# Substitutions in a nanobody against a Sphaerochaeta DUF1667 domain-containing protein

Target, the DUF1667 domain-containing protein from Sphaerochaeta: MTREYTCIICPIGCDMVAEIEDNEMISLTGNNCAKGRSYVQQELTDAMRTLSTSVVVKGGELPVASVRLNRPVPKASLFKVMAEAKKVILLAPVRIGQVALKDVAGTGAALIVTKHVDVIH

Starting nanobody binder, numbered sequentially rather than by an antibody scheme: EVQLVESGGGLVQAGDSLRLSCTASGRTFRDFLVAWFRQAPGKEREFVSVILPEVGTTDYADSVRGRFSISADSAKNTVYLQMNSLKPEDTAVYYCAVNLYYEGSAYLFPEVYDHWGQGTQVTVSS

The two are predicted to dock like this:
């Protein structure tokens, strides 16, 4: 049988088509990198997801900063992770690599800042 | 070990002012994210205000913006919450909290704070 997947590992968001037989991936098309293949394999056994988003910054030269999970989380946790991430507000300054929030939604993953934002003059 | 001592609470009338203090021992506030939270009877602990003392950046909950002011005094290792135009709905136990390790952390989340004071009662009668 065939199933369609959208890769969420990176910003490209490749749309993929997999052939599946007896819960095994027989073929995969539409992926632009090896990460797409790994994503589909996780879907068939125990799906893991990553997340990148923007969070509000108070007192900064920019009103938002990008953040990402430092590791994938279970698919079942993704809604809770997104819900907590949307509540995150940071106080400037923020630096690349800074931990914005630990143990997001009880997953053990952290949100890591990926954009530097200086204090507004 | 960081210890926090709040003071300045009391019983006042609506429209009055109070100034709360939070003094740290063990380490200077210069390295901390410092916040005030409050908990009214029968309600969840809620964010009031936050400061990064080294930089001076601040934020306030909408319910207190324009009435409360947070500041720091590095010489005394103390953070203040000036509460003006007090209302009965400001009645709560006020807690000082610090995050030791993360500049600009997710300051609305109580779980990011490593240490909490014992709290000081503020009661505003109508």
């Amino acid at each position: 049988m065939t199933r369609e997947y959208t890769c969420i590992i990176c910003p490209i968001g490749c749309d993929m088509v997999a052939e599946i037989e007896d819960n095994e991936m027989i073929s995969l098309t539409g992926n632009n990198c090896a990460k797409g293949r790994s994503y589909v394999q996780q879907e068939l056994t125990d799906a893991m997801r990553t997340l990148s988003t923007s969070v509000v910054v108070k007192g900064g030269e920019l009103p938002v900063a990008s953040v990402r999970l430092n590791r994938p989380v279970p698919k079942a946790s993704l809604f809770k992770v997104m819900a907590e991430a949307k509540k995150v507000i940071l106080l400037a300054p923020v630096r690349i690599g800074q931990v914005a929030l630990k143990d997001v939604a009880g997953t053990g993953a952290a949100l890591i800042v990926t954009k530097h934002v200086d204090v507004i003059h | 070990e960081v210890q926090l001592v709040e003071s300045g609470g009391g019983l006042v009338q609506a429209g009055d002012s109070l100034r709360l203090s939070c003094t740290a021992s063990g380490r200077t506030f210069r390295d901390f994210l410092v916040a005030w939270f409050r908990q009214a009877p029968g309600k969840e602990r809620e964010f009031v205000s936050v400061i990064l003392p080294e930089v001076g950046t601040t934020d306030y909950a909408d319910s207190v913006r324009g009435r409360f002011s947070i500041s720091a005094d590095s010489a005394k290792n103390t953070v203040y919450l000036q509460m003006n135009s007090l209302k009965p709905e400001d009645t709560a136990v006020y807690y000082c909290a610090v995050n030791l390790y993360y500049e600009g952390s997710a300051y609305l989340f109580p779980e990011v704070y490593d240490h909490w004071g014992q709290g000081t009662q503020v009661t505003v009668s109508s």

All structures and effects on binding described here are computed, not measured.

## Round 1: L52I, E103S, A106F

Predicted affinity with L52I, E103S and A106F shows a large decline from the parent sequence, here the starting design. In the parent, binder A106 sits against target V88 and L101 and shares a backbone hydrogen bond with target A100. Binder L52 meets target L91, while binder E103 has no lasting partner. The variant cannot be placed reliably on the target. A phenyl ring may crowd the space that alanine occupies, although that substitution is not tested alone.

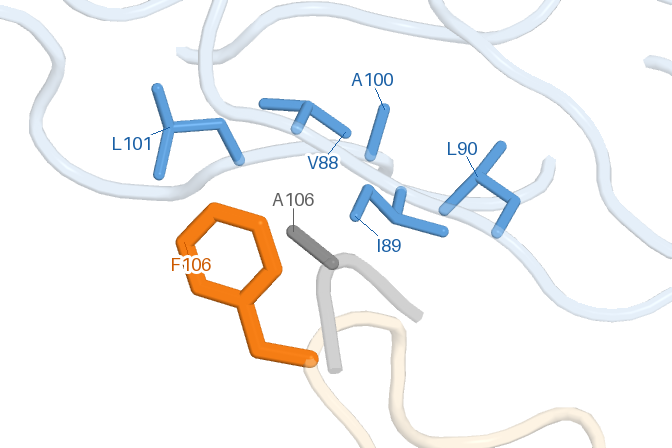
Binder A106F beside target V88, A100 and L101, with the old side chain in gray, the new one in orange and target residues in blue. The close-ups each come from a single predicted structure, whose polar contacts are dashed; the text counts only contacts that most of the models share.

## Round 2: I51R, T58P, Y102F

With I51R, T58P and Y102F in the binder, predicted binding goes down sharply. Binder I51 and T58 only graze target L91, and binder Y102 makes no stable contact, so the old contacts do little to explain why no clear binding mode emerges. A new charge and a proline might distort the binder's CDR2 loop.

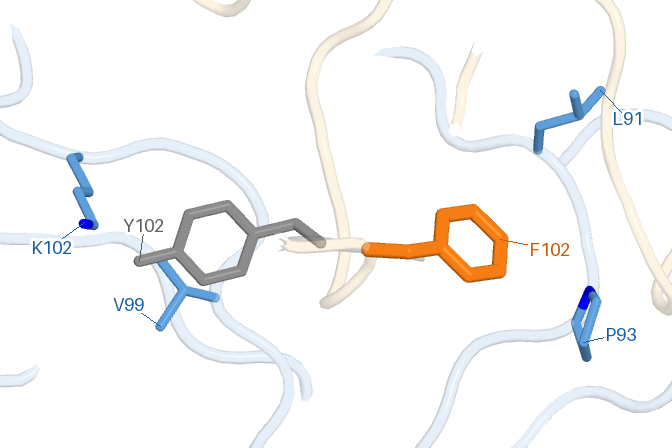
Binder Y102F, overlaid on the parent's pose, with target L91, P93, V99 and K102.

## Round 3: T57V, S105N, F109R

T57V, S105N and F109R seem to diminish modelled affinity greatly. In the parent, binder T57 rests on target L91 and hydrogen-bonds to the backbone of target A92. Binder F109 lies against target E84, K87, V88 and L101, and binder S105 makes only light contact. The variant's placement is uncertain. Valine lacks threonine's hydroxyl, and arginine brings charge to a partly nonpolar patch, so either could contribute.

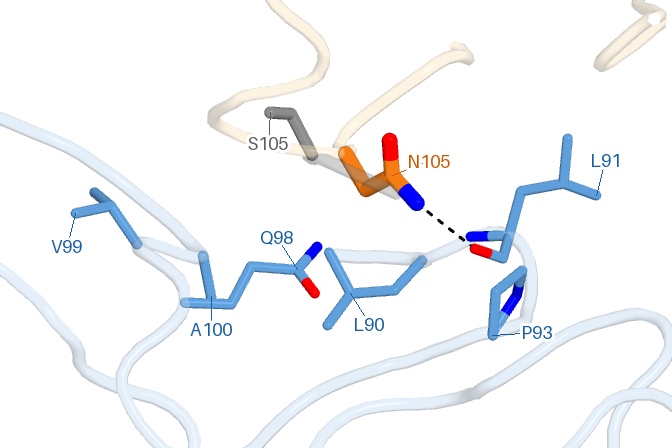
Binder S105N with target L90, L91, Q98, V99 and A100.

## Round 4: L52T, V55L, D59E

For L52T, V55L and D59E, computed affinity falls far below that of the parent sequence. Binder L52 originally contacts target L91, binder V55 meets target P93 and V119, and binder D59 lies against target K58. No dependable complex is predicted afterward. Changing the size or polarity of these CDR2 side chains together may spoil the loop's fit.

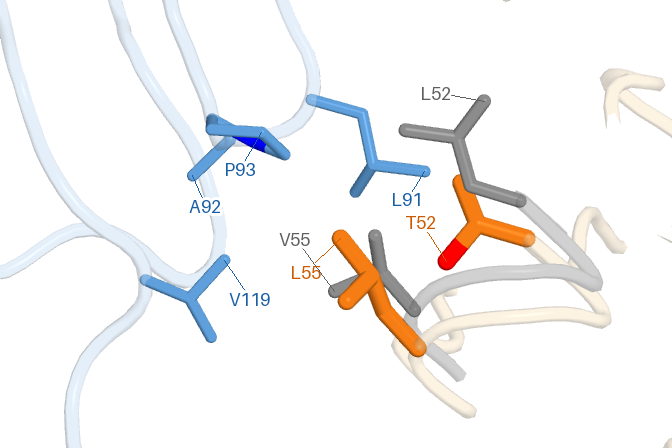
Binder V55L and L52T with target L91, A92, P93 and V119.

## Round 5: G104W, Y107I

When the binder carries G104W and Y107I, predicted binding drops steeply. In the parent, binder Y107 covers target I89, L90 and L91, while binder G104 has no consistent contact. The variant has no well-defined position on the target. Replacing flexible glycine with bulky tryptophan could alter the shape of the binder's CDR3 loop, but this round cannot separate the two substitutions.

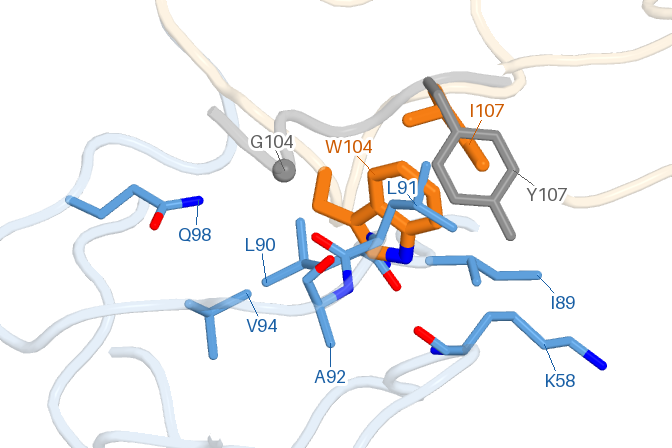
Binder G104W and Y107I, overlaid on the parent's pose, with target I89, L90, L91 and Q98.

## Round 6: V50F, Y102D, V112Y

V50F, Y102D and V112Y appear to weaken predicted affinity severely. Binder V50 originally sits against target L91, binder V112 brushes target L101, and binder Y102 has no settled partner. The new contacts cannot be assigned with confidence. Aromatic rings may be too large for the spaces the valines fill, though the added aspartate could also matter.

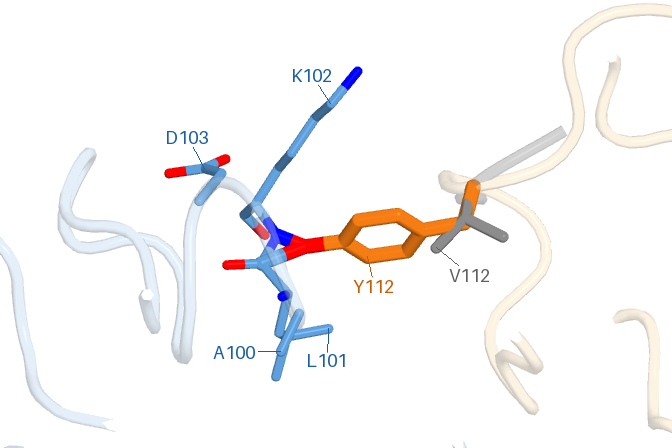
Binder V112Y with target A100, L101, K102 and D103.

## Round 7: F32Y, T57V, E103Q

The affinity prediction for F32Y, T57V and E103Q is a large decline from the parent sequence. Of these binder residues, only T57 steadily engages the target, and the variant yields no reliable complex. Valine matches threonine in shape but cannot make its side-chain hydrogen bond to the backbone of target A92. That loss is a plausible cause shared with round 3.

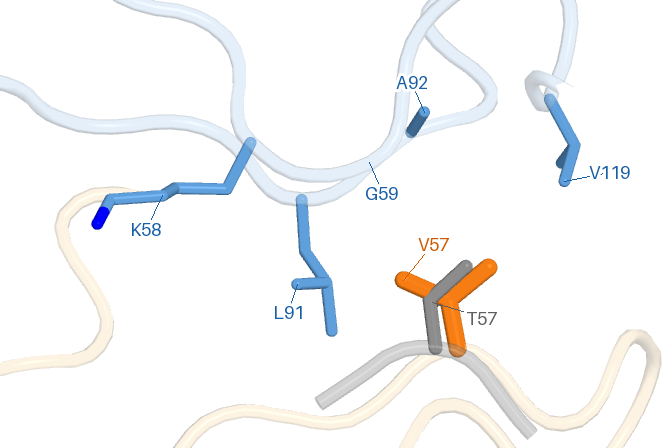
Binder T57V with target K58, L91, A92 and V119.

## Round 8: Y102M, F109Q

With Y102M and F109Q, modelled binding goes down sharply. Where binder F109 lies against target E84, K87, V88 and L101, glutamine only skims K87. Binder M102 gains a faint contact with target Q98, and the backbone hydrogen bond between binder A106 and target A100 disappears. This suggests that the phenyl ring both covers nonpolar surface and helps seat the neighboring CDR3 backbone.

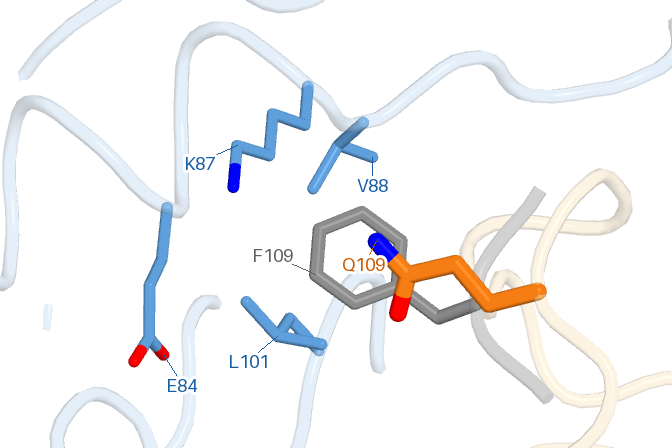
Binder F109Q with target E84, K87, V88 and L101.

## Round 9: L52I, D59E, F109Y

L52I, D59E and F109Y seem to reduce computed affinity greatly. The original side chains contact target L91, K58 and the patch around V88, respectively, and the variant finds no convincing orientation. Each substitution is conservative, moving a branch, adding a methylene or adding a hydroxyl. At least one of these sites may therefore depend on exact shape.

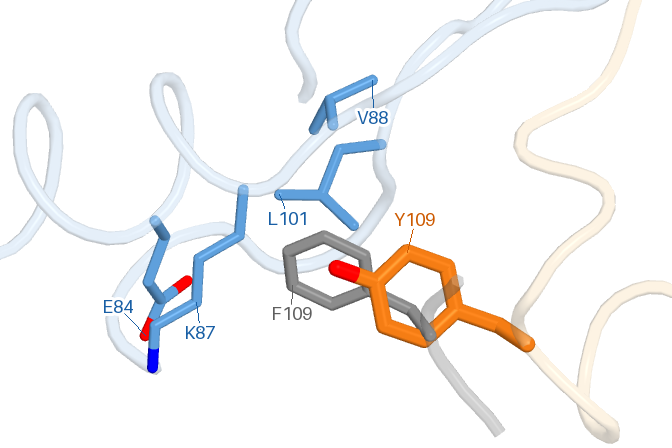
Binder F109Y with target E84, K87, V88 and L101.

## Round 10: Y102W, S105E, F109Y

Expected affinity with Y102W, S105E and F109Y lies far below that of the parent sequence. Binder Y102 has no firm contact to lose, but binder S105 lies close to target I89 to L91 and Q98 to A100, where a longer, charged glutamate may not fit. Tyrosine at binder position 109 again adds a polar group near target V88 and L101. The modelled complex is too uncertain to distinguish these explanations.

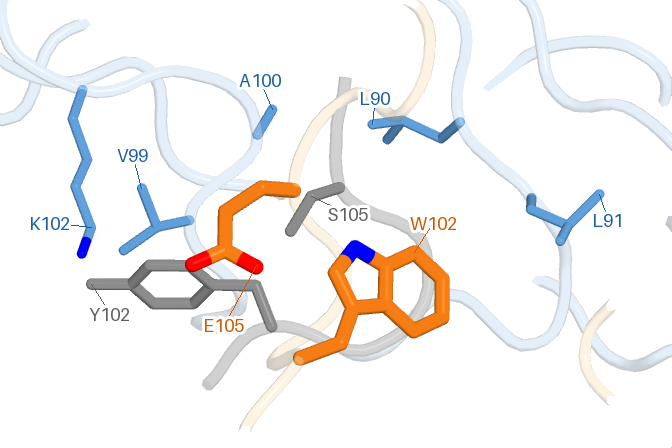
Binder S105E and Y102W with target L90, L91, V99, A100 and K102.

## Round 11: Y102Q, E103K, F109L

When Y102Q, E103K and F109L are made, predicted binding goes down. Binder Q102 gains contact with target V99, and the backbone of binder K103 hydrogen-bonds to target Q98. However, binder L109 keeps only a glancing contact with target L101. Binder V55 also leaves target P93, and binder D59 leaves target K58. Leucine apparently cannot span the surface that phenylalanine covers, so hydrophobicity alone may be insufficient there.

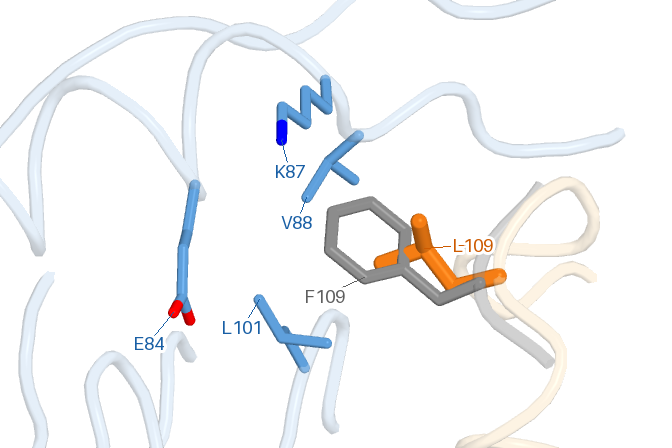
Binder F109L with target E84, K87, V88 and L101.

## Round 12: T57V, S105N, Y107F

T57V, S105N and Y107F appear to diminish modelled affinity severely. The substitutions remove the threonine hydroxyl near target A92, enlarge a serine close to target V99 and A100, and take the hydroxyl from the ring over target I89 to L91. No trustworthy complex results. T57V and S105N both recur from round 3, which casts suspicion on them without isolating either. The starting design remains the parent sequence.

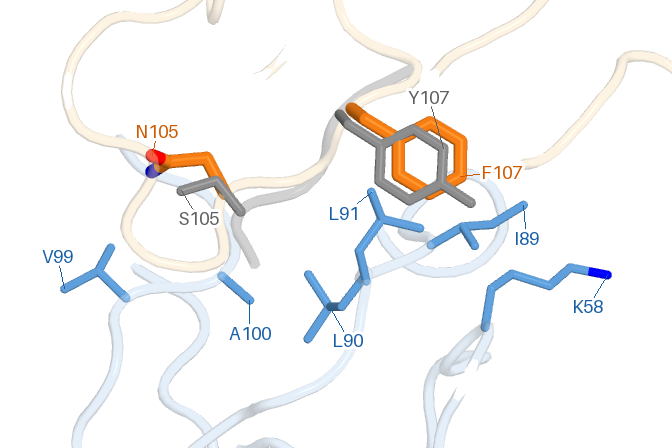
Binder Y107F and S105N with target I89, L90, L91, V99 and A100.

## Round 13: E54S, E111S

Predicted affinity with E54S and E111S shows an improvement over the parent sequence. Neither glutamate has a stable target contact. Binder S54 likewise has none, and binder S111 merely brushes target L101, so local contacts do not explain the gain.

Elsewhere, binder D59 forms a salt bridge with target K58, binder Y102 settles on target L91, and binder E103 makes a backbone hydrogen bond with target R95. Binder L52 and T57 lose their packing against target L91, as does binder V55 against target P93. Removing two negative charges may let the loops settle differently. Both substitutions are carried forward.

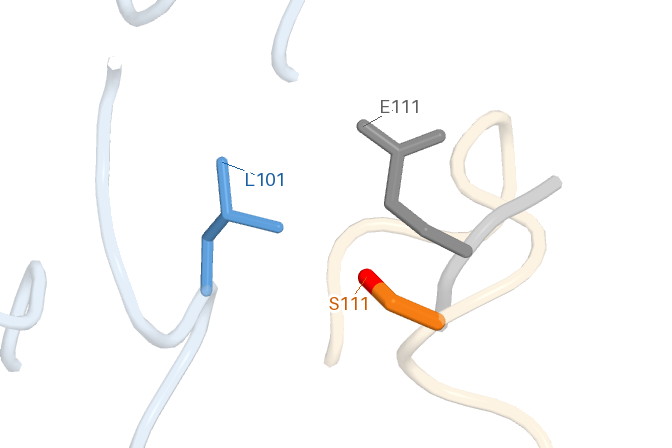
Binder E111S with target L101.

## Round 14: Y101P, Y107I, V112S

With Y101P, Y107I and V112S added, computed binding goes up. Where binder Y107 spreads over target I89 to L91, isoleucine concentrates on I89 and shares a backbone hydrogen bond with it. Binder P101 lightly touches target Q98 and V99, whereas the tyrosine has no steady contact. Binder S112 keeps faint contacts with target A100 and L101 and also reaches target K102.

Binder V55 returns to target P93, and binder T57 regains target L91 and the hydrogen bond to target A92. The salt bridge to target K58 is lost, as is binder Y102's hold on target L91. A β-branched isoleucine and a rigid proline may favor backbone pairing, though no substitution can be credited alone. Since Y107I is accommodated here, the decline in round 5 more likely reflects G104W or the different background. All three substitutions enter the parent sequence.

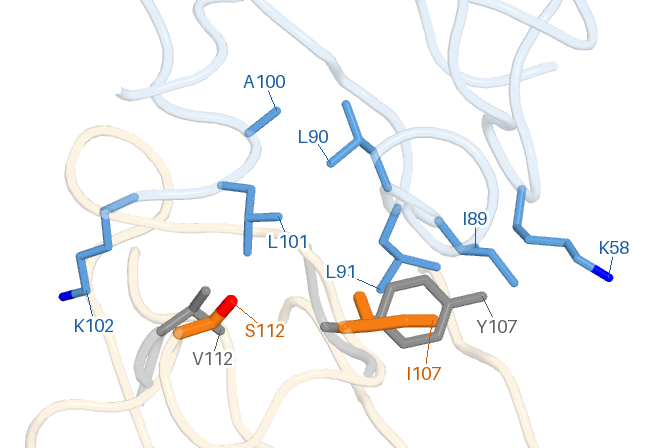
Binder Y107I and V112S with target I89, L90, L91, A100, L101 and K102.

## Round 15: V55L, L108Q

V55L and L108Q seem to diminish predicted affinity. Binder Q108 keeps leucine's contact with target I89, adds target V88, and hydrogen-bonds to the backbone of target K87 and I89. Binder Y102 and E103 also gain hydrogen bonds. However, binder L55 only grazes target P93 and V119, where valine fits closely. Binder V50 leaves target L91, and binder T57 loses target A92 and V119. The longer leucine may displace CDR2, outweighing the new polar contacts. Neither substitution is kept.

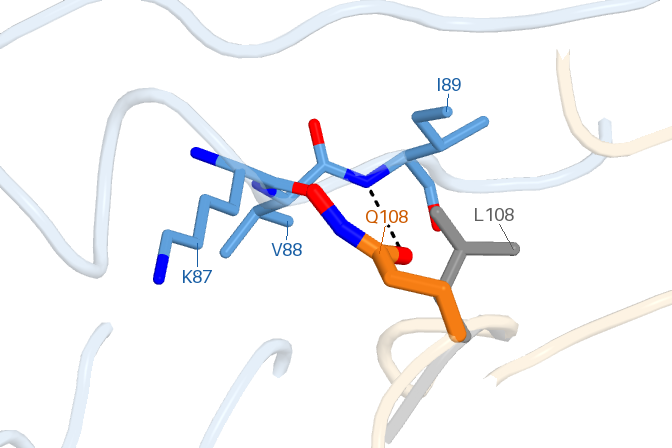
Binder L108Q with target K87, V88 and I89.

## Round 16: F29V, L52R

Modelled affinity with F29V and L52R shows no real departure from the parent sequence. Binder position 29 has no lasting contact before or after. Binder R52 retains leucine's contact with target P93 and adds hydrogen bonds to the backbone of target L91 and A92. Meanwhile, binder V55 loses target P93 and binder Y102 loses target G97. Gains and losses may cancel, and the parent sequence stands.

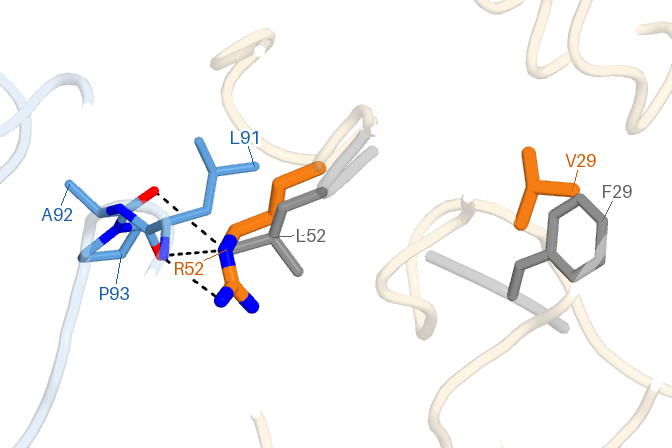
Binder L52R and F29V with target L91, A92 and P93.

## Round 17: E103D, L108M

When the binder carries E103D and L108M, expected binding goes down. Binder M108 contacts target I89 as leucine does, and the faint contacts of binder position 103 shift from target V99 and K102 to Q98 and V99. These local changes explain little. Despite some new contacts elsewhere, binder V50, V55 and T57 lose their respective interactions with target L91, P93 and A92, suggesting a less favorable seating of CDR2. The variant is set aside.

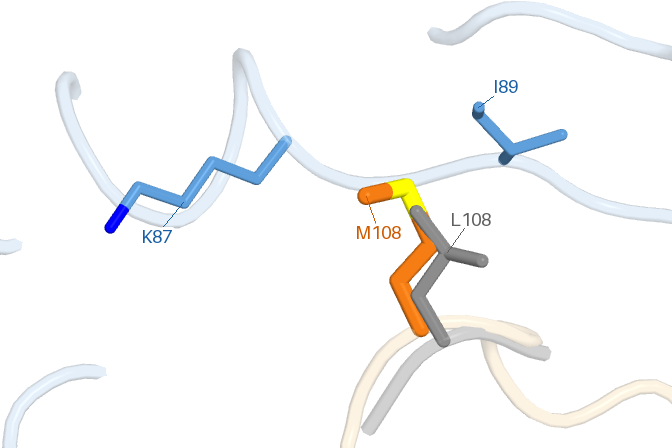
Binder L108M with target K87 and I89.

## Round 18: L52R, L100D

L52R and L100D seem to leave predicted affinity about the same. Binder R52 again keeps target P93 and hydrogen-bonds to the backbone of target L91 and A92, while binder position 100 remains without a stable partner. Binder E103 gains a salt bridge with target K102, but binder Y102 loses target G97 and its backbone pairing with target V99. The extra polar contacts again bring no evident net benefit, and the parent sequence is retained.

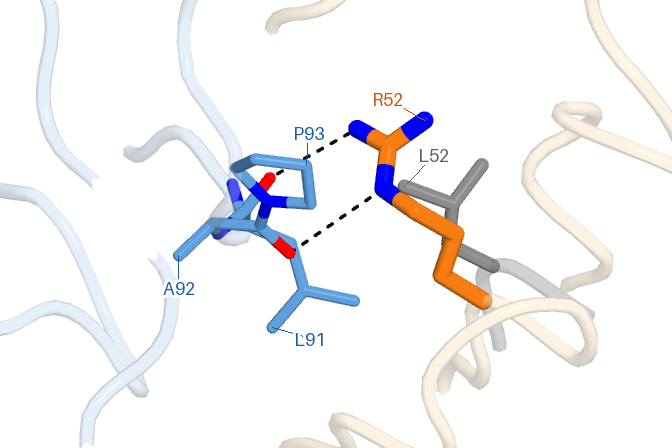
Binder L52R with target L91, A92 and P93.

## Final design: E54S, Y101P, Y107I, E111S, V112S

The best design comes from round 14, and its predicted binding is far better than that of the starting nanobody.

Final sequence: EVQLVESGGGLVQAGDSLRLSCTASGRTFRDFLVAWFRQAPGKEREFVSVILPSVGTTDYADSVRGRFSISADSAKNTVYLQMNSLKPEDTAVYYCAVNLPYEGSAILFPSSYDHWGQGTQVTVSS

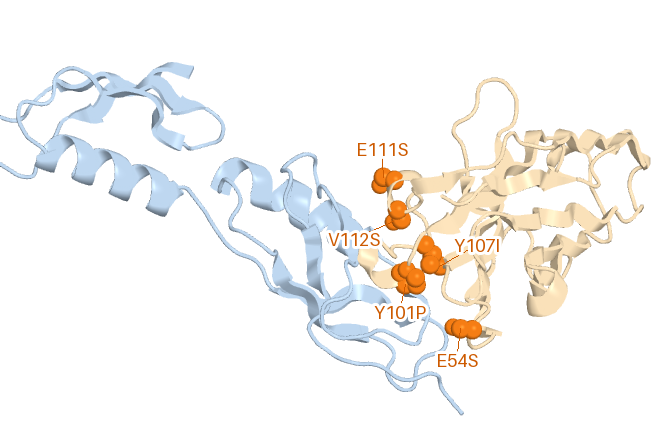
The final complex, with the target in pale blue, the binder in pale orange and side chains that differ from the start as orange spheres.

## What the predictions favor against this target

The predictions favor a CDR3 that pairs with the target's backbone: binder Y102 with target V99, binder S105 with target V99 and A100, binder A106 with target A100, and binder I107 with target I89. Small side chains at binder positions 105 and 106 probably allow this close approach. Alongside them, aliphatic binder I107 and L108 cover target I89, and binder F109 covers target K87, V88 and L101. Every variant replacing that phenylalanine fares worse. Acidic binder D114 adds a salt bridge with target K102.

In and around CDR2, the favored arrangement places nonpolar binder L33 and V50 on target L91, compact binder V55 on target P93 and V119, and the hydroxyl of binder T57 at the backbone of target A92. Binder position 52 accepts leucine or arginine in the final background. At the margins, serines at binder positions 54, 111 and 112 and proline at 101 accompany the predicted gains.

Because every round combines substitutions, preferences at single positions remain inferences. With that limit, the predictions argue against enlarging binder residues 50, 55 and 104 to 106, removing the hydroxyl at 57, replacing L108 or F109, and gaining hydrogen bonds at the cost of CDR2's fit against target L91 to P93.